# Fitting a minibinder to an acidic sheet on a Xanthomonas immunity protein

A surface rich in carboxylates poses a chemical problem: a binder that covers these groups strips away their water and must offer something in return. The site on this Immunity protein 35 domain-containing protein from Xanthomonas mixes aspartates and glutamates with aromatic and aliphatic side chains, spread over β-strands and their neighbouring loops.

Target sequence: MDDILKSLRADVDNQESDDGYFSLGFLIDQERAGLPYNIGLCRDEIEDPGCLYIEADDQIHGFATRRARYAFNGNVLAIELLDDHVFHWTGSKVVKIIVPEGQAQQVAACVASMFSGIGG

Starting minibinder, 91 residues: PKEEFSRDLAEVLRAVREQGVTKEDIYRLGEEMGVFDYIIRAAFIIYDKREEIIEAVERGDYERVDALVAPVYKKTRRVIHLFRDIVRRLQ

Backbone model:
Amino acid sequence: MDDILKSLRADVDNQESDDGYFSLGFLIDQERAGLPYNIGLCRDEIEDPGCLYIEADDQIHGFATRRARYAFNGNVLAIELLDDHVFHWTGSKVVKIIVPEGQAQQVAACVASMFSGIGG
Amino acid sequence: PKEEFSRDLAEVLRAVREQGVTKEDIYRLGEEMGVFDYIIRAAFIIYDKREEIIEAVERGDYERVDALVAPVYKKTRRVIHLFRDIVRRLQ
């Protein structure tokens, strides 16, 4: 099932730090039951080179991947997992997140850096 | 890896100490910057352990640092960035 989630607000950490760290969090509108409250992505090139860490709600659902891709069209971010992982609430490898229009540019810049060199 | 991560953390915690950053500062400035509550809560956990973390890094006890941040370890780099931003704004 393709889940399209509405994000009420994004937390973007795409700073000028030389430590190779990028972070992106989404607060998810609870339009229906069974949705995660938060989806977080981070990339830390010092601790986990070449890895993207994804977590929804709790560390027990967190995983690291070296194979994922994204598409960003308008204000919709699509993330596809290309390894054995799935998003826990659907069992799907794809999630689509409607980003607040006022934050689309910040999110776009952050995901571009975050997914650099990951997946194909 | 562990050593560099731990040194970055201790460095920012020393700056937090020197600037006199309080939990009220962390909450207020974190909200102004749009930081989510769960990151602010992770910052409080790390802040409460700041002296113990600094001491562990000074003696090279990186296993102790790992233990101290374990409850929030995947959020610790984000917290480092938050503390850097807070210190910068208060200068």

The structures and binding effects described here may be plausible, but all are computed and none is measured.

At the start, binder helix 5 presents K74, K75, R77, R78 and H81 to the target's acids, while binder G34, F36 and Y38 lie against its strands. Each step is compared with the current lead, the best design up to that point.

## Helix 3 and the helix 5 lysines

Step 1. Introduce Y38H and what you get is a decline in predicted binding. On binder helix 3, Y38 rests against target N38. The histidine variant has no reliably modelled placement, so it is only an inference that the smaller, more polar ring covers this spot less well.

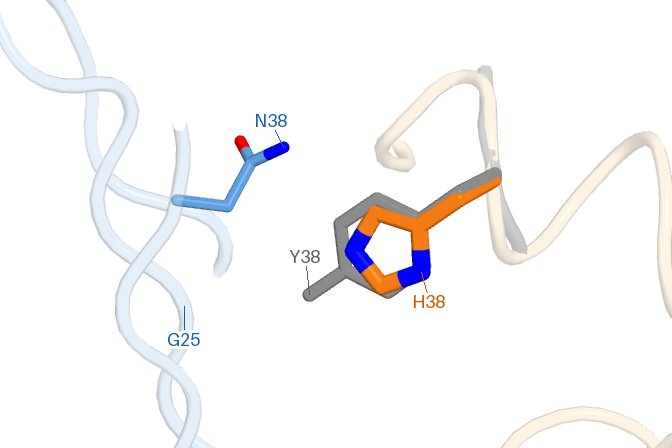
Y38H overlaid on the earlier pose near target G25 and N38, with the old side chain gray, the new one orange and target residues blue. Dashes in these pictures mark polar contacts in a single prediction; a bond that most other predictions lack is treated as absent in the text.

Step 2. Given K75R, the model would expect binding that is essentially unaltered. Either side chain reaches from helix 5 to form a salt bridge with target E55, which suggests that both supply the charge adequately. The current lead keeps K75.

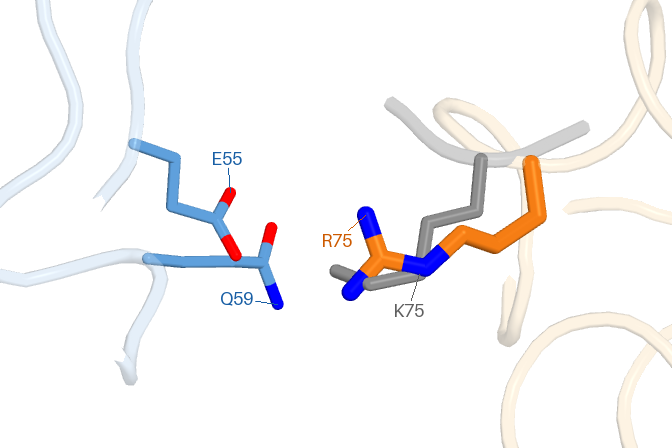
K75R beside target E55 and Q59.

Step 3. Carrying K74Y, the modelled complex appears more stable than the current lead. The lysine pairs with target D48 and leans on Y53. Tyrosine trades the salt bridge for a hydrogen bond and spreads over target D48, C51, Y53 and A64, and this broader packing plausibly outweighs the lost charge. K74Y is carried forward.

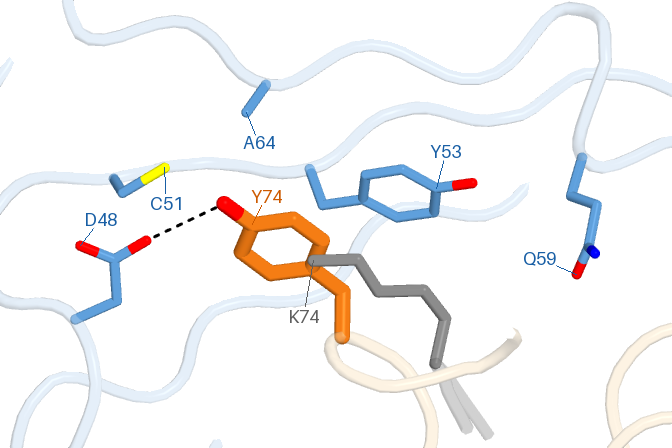
K74Y among target D48, C51, Y53, Q59 and A64.

## The strand face and its surroundings

Step 4. Introduce F36I/R78M and predicted binding falls steeply. Binder loop residue F36 covers target R9 to D11 and G25 to L27, while R78 on helix 5 bridges to target D11 and D13. Isoleucine branches close to the backbone and methionine has no charge, but the variant cannot be placed with confidence, and neither change can be blamed alone.

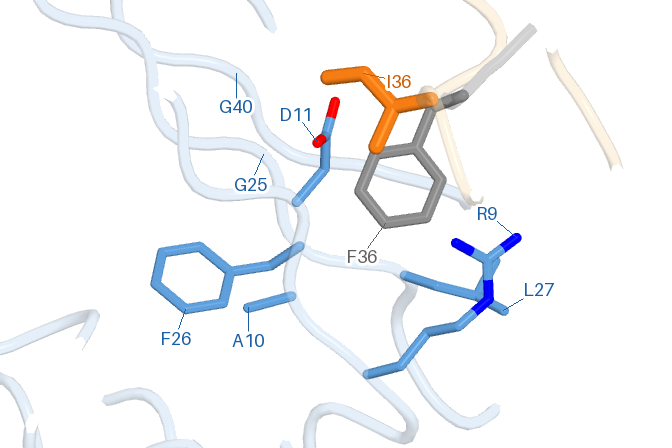
F36I overlaid on the earlier pose, with target R9 to D11, G25 to L27 and G40.

Step 5. Given D8Q, the model would expect much the same binding. Neither residue at this helix 1 position holds a steady contact with the target. Elsewhere, binder R77 gains a salt bridge to target E47 and binder Y74 loses its hydrogen bond to target D48. The current lead is unchanged.

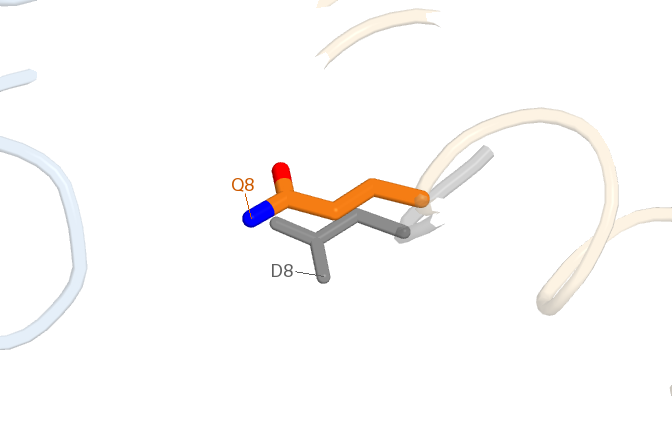
D8Q, with no target residue near enough to draw.

Step 6. Carrying R77L, the complex is predicted to be far less stable than the current lead. From helix 5, R77 pairs with target D19 and D44 and lies against Y21. The variant has no dependable pose, but leucine would presumably leave those acids without their positive partner.

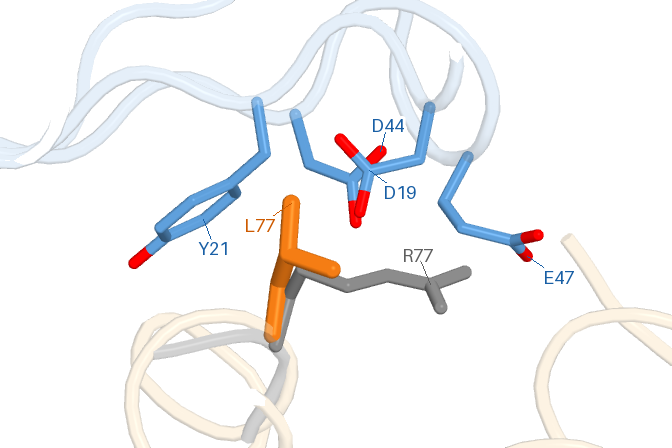
R77L overlaid on the earlier pose, with target D19, Y21, D44 and E47.

Step 7. Introduce F36L and what you get is a large improvement in predicted binding. Leucine covers nearly the same target patch, touching R9, D11, G25, F26 and L27, and its backbone hydrogen-bonds to D11. Binder Y38 now also reaches target G25. A smaller hydrophobe may let the loop settle more snugly, though the contacts alone hardly explain so large a gain. F36L joins the current lead.

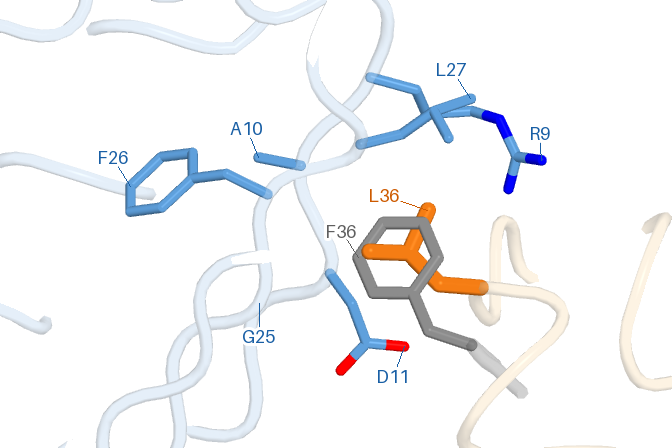
F36L against target R9 to D11 and G25 to L27.

Step 8. Given Y38F, the model would expect diminished binding. The ring still meets target G25 and N38, although binder L36 loses its backbone hydrogen bond to target D11. The missing hydroxyl has no evident partner of its own, so its contribution may be indirect.

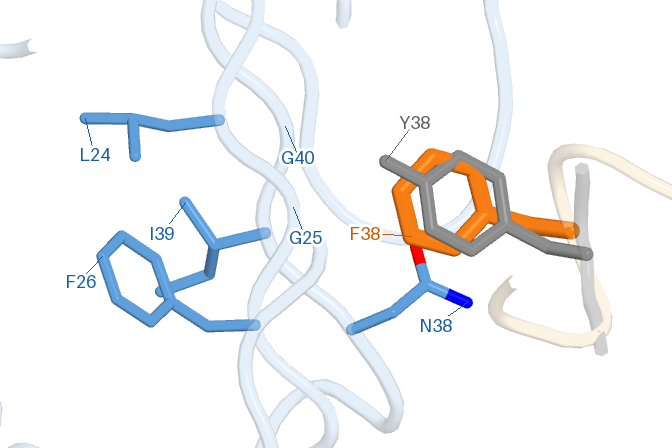
Y38F beside target L24 to F26 and N38 to G40.

Step 9. Carrying L36S, the modelled complex appears much less stable than the current lead. No trustworthy pose emerges. Serine is probably too short and polar to replace leucine's packing across the target strands bearing R9 and L27.

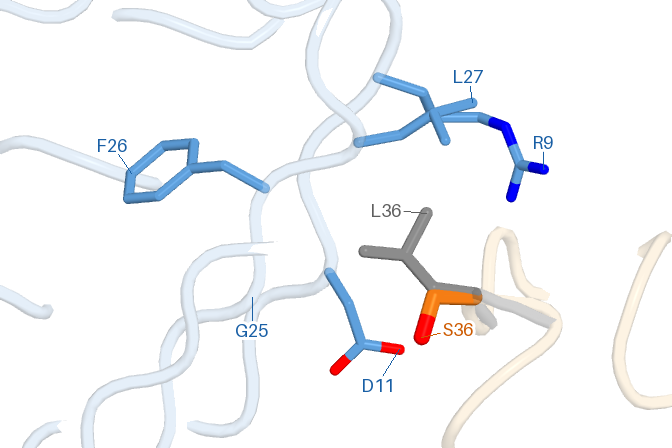
L36S overlaid on the earlier pose, with target R9, D11 and G25 to L27.

Step 10. Introduce Y38N/Y74V and computed binding drops sharply. Two binder rings go at once, Y38 from target G25 and N38, and Y74 from target Y53. Shorter side chains may fail to span these gaps, but the binding geometry is uncertain and the two effects cannot be separated.

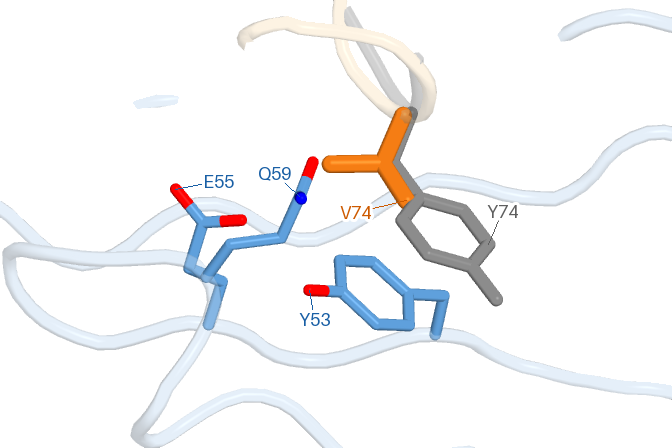
Y74V overlaid on the earlier pose, with target Y53, E55 and Q59.

## The binder's N-terminus and the target's loops

Step 11. Given E4L/D8Q, the model would expect improved binding. On helix 1, E4 only grazes target I46, whereas L4 nestles against it, and Q8 now brushes target D18 and D19. Both changes remove negative charge near an acidic surface. Since D8Q alone made little difference in an earlier background, the leucine is the likelier contributor, though it is not tested alone. Both are carried forward.

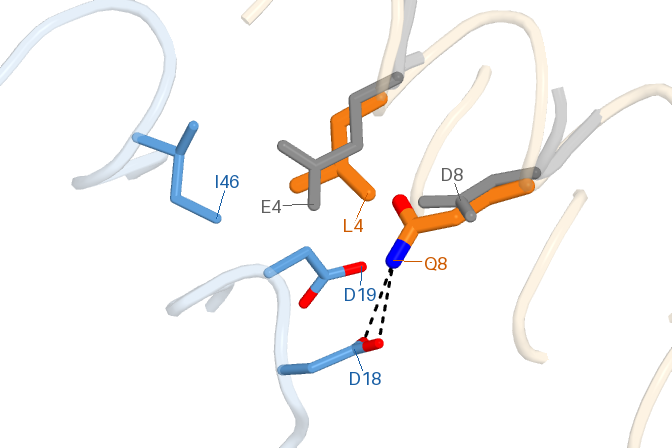
E4L/D8Q with target D18, D19 and I46.

Step 12. Carrying F5V, the complex is predicted to be more stable than the current lead. The phenylalanine on helix 1 scarcely meets target E47, while valine sits against it. Binder K2 also gains hydrogen bonds to target E47 and the backbone of I46, suggesting that less bulk lets the N-terminus approach this loop. F5V is kept.

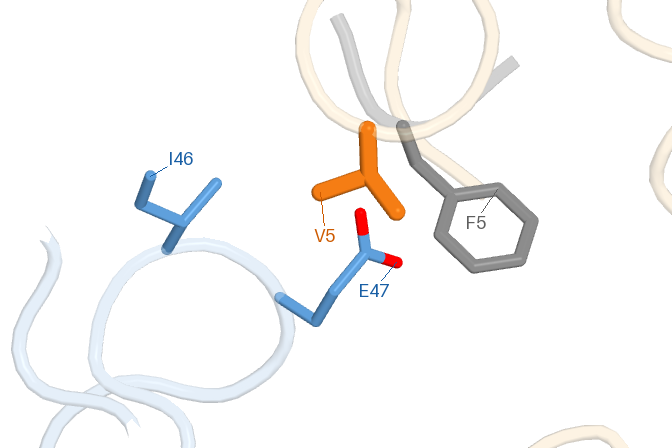
F5V beside target I46 and E47.

Step 13. Introduce K2S/H81R and what you get is weaker predicted binding. Serine still hydrogen-bonds to target E47, but lacks the lysine's packing there and its bond to the I46 backbone. On helix 5, R81 forms salt bridges with target D13 and D18 and contacts Q15, giving up the histidine's packing against D13 and Y21. Either change could be responsible, and new salt bridges evidently do not guarantee a better design.

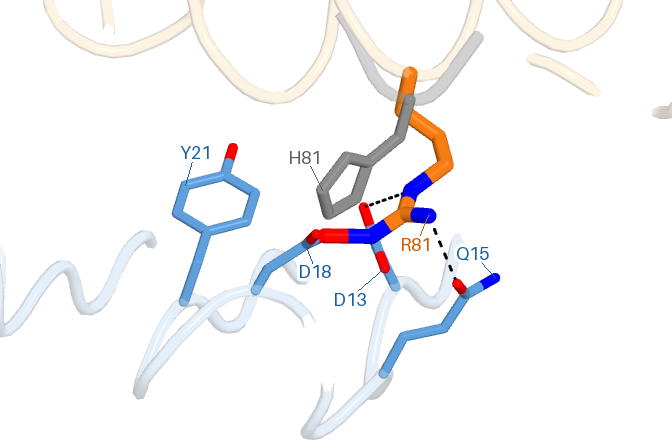
H81R among target D13, Q15, D18 and Y21.

## The binder loop and neighbouring helices

Step 14. Given L36H, the model would expect greatly diminished binding. Histidine occupies leucine's patch and adds hydrogen bonds to the target backbone at R9, D11 and G25, while binder I39 loses contact with target D11. Burying a polar ring may cost more than those bonds repay.

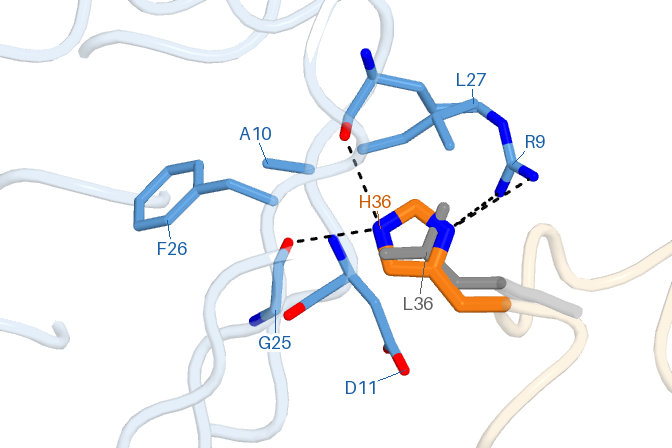
L36H against target R9 to D11 and G25 to L27.

Step 15. Carrying R78A, the modelled complex appears far less stable than the current lead. Alanine preserves the backbone hydrogen bond to target Y21, but the salt bridges to target D11 and D13 vanish. With no other change present, this points to the arginine's charge and reach as a major support of the interface.

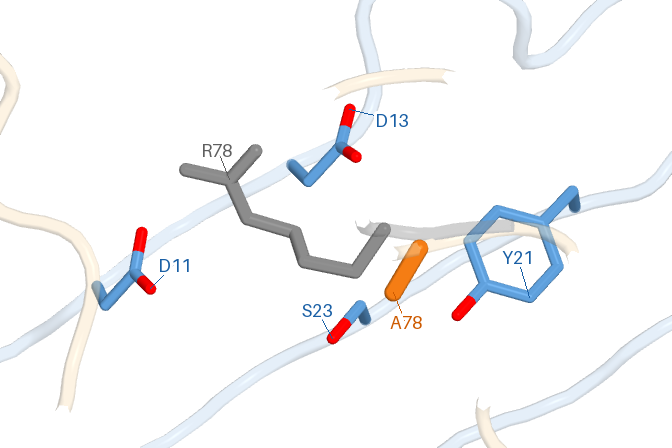
R78A with target D11, D13, Y21 and S23.

Step 16. Introduce G34R and the prediction is a severe decline in binding. In the binder loop, G34 hydrogen-bonds through its backbone to target R9. The variant finds no convincing placement. Arginine might repel R9, or disturb a loop shape that glycine allows.

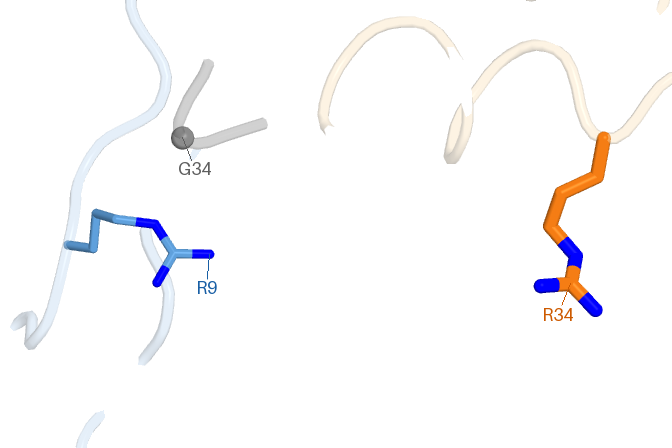
G34R overlaid on the earlier pose beside target R9.

Step 17. Given Y73F/R77M, the model would expect much weaker binding. On helix 5, F73 lacks the tyrosine's hydrogen bonds to target E47 and Q59. M77 touches target D19 and Y21 but cannot reproduce the salt bridges to D19 and D44. The outcome agrees with R77L, although both changes may contribute here.

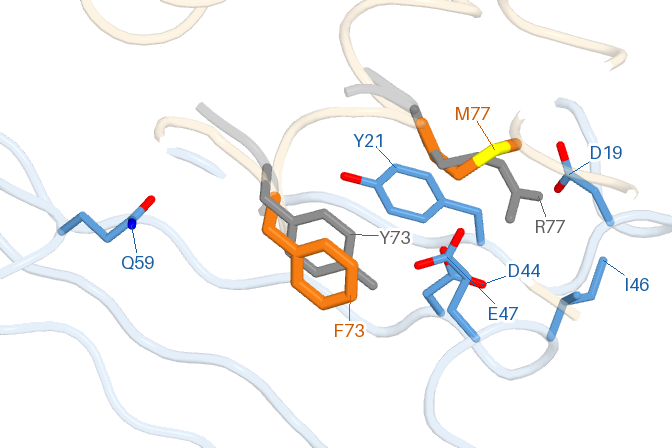
Y73F/R77M with target D19, Y21, D44, I46, E47 and Q59.

Step 18. Carrying Y38F, now in the updated background, the complex is computed to be less stable than the current lead. Phenylalanine keeps tyrosine's contacts with target G25 and N38 and adds G40, but binder Y73 and Y74 lose contacts with target Q59. As in step 8, removing the hydroxyl may subtly alter how the binder sits.

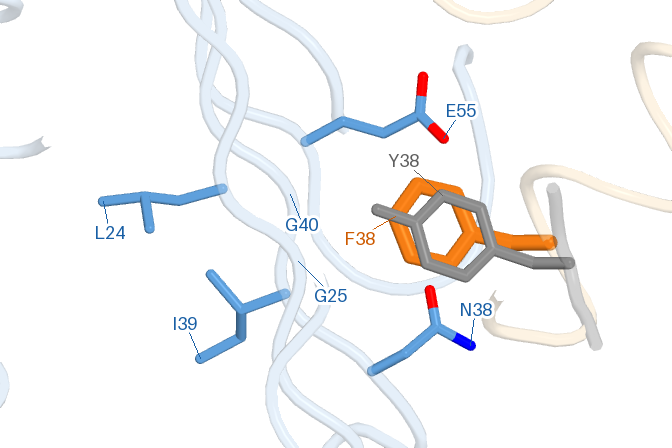
Y38F near target L24, G25, N38 to G40 and E55.

Step 19. Introduce V35H and predicted binding declines. Both residues at this loop position only skim target R9 and D11, so direct contacts explain little. Binder I39 loses its packing against target D11, perhaps reflecting a local shift. The current lead keeps V35.

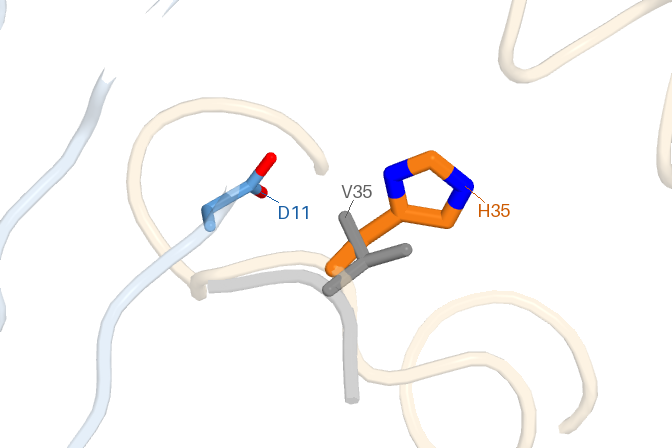
V35H beside target D11.

## The whole interface

The best design of the series is the one from step 12. It carries E4L/F5V/D8Q/F36L/K74Y, has a confidently modelled interface, and is predicted to bind far better than the start.

Final sequence: PKELVSRQLAEVLRAVREQGVTKEDIYRLGEEMGVLDYIIRAAFIIYDKREEIIEAVERGDYERVDALVAPVYYKTRRVIHLFRDIVRRLQ

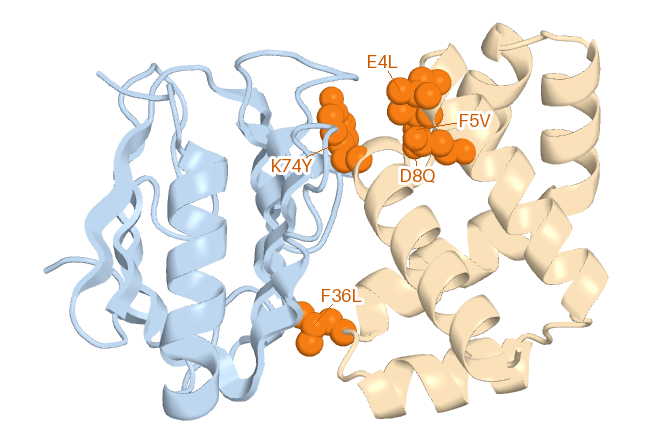
The final complex, with the target pale blue, the binder pale orange and side chains that differ from the start as orange spheres.

The predictions favor a binder that meets the target's acids with well-placed positive charge: R77 for target D19 and D44, and R78 for target D11 and D13. Either lysine or arginine serves at binder position 75, opposite target E55.

Around those charges, they favor carefully sized packing groups. Leucine at binder position 36 suits the strand patch better than phenylalanine, serine or histidine. Tyrosine is preferred at 38, against target G25 and N38, and at 74, against target Y53. At the binder's N-terminus, L4 and V5, accompanied by a neutral Q8, fit the target loop at I46 and E47. Binder K2, Y73 and H81 are worth retaining, though the evidence for each comes from paired changes.

The predictions disfavor neutralizing binder R77 or R78, putting a polar residue at 36, removing the Y38 hydroxyl, or placing bulky polar side chains at 34 and 35. Extra hydrogen bonds or salt bridges are not in themselves a reason to expect tighter binding.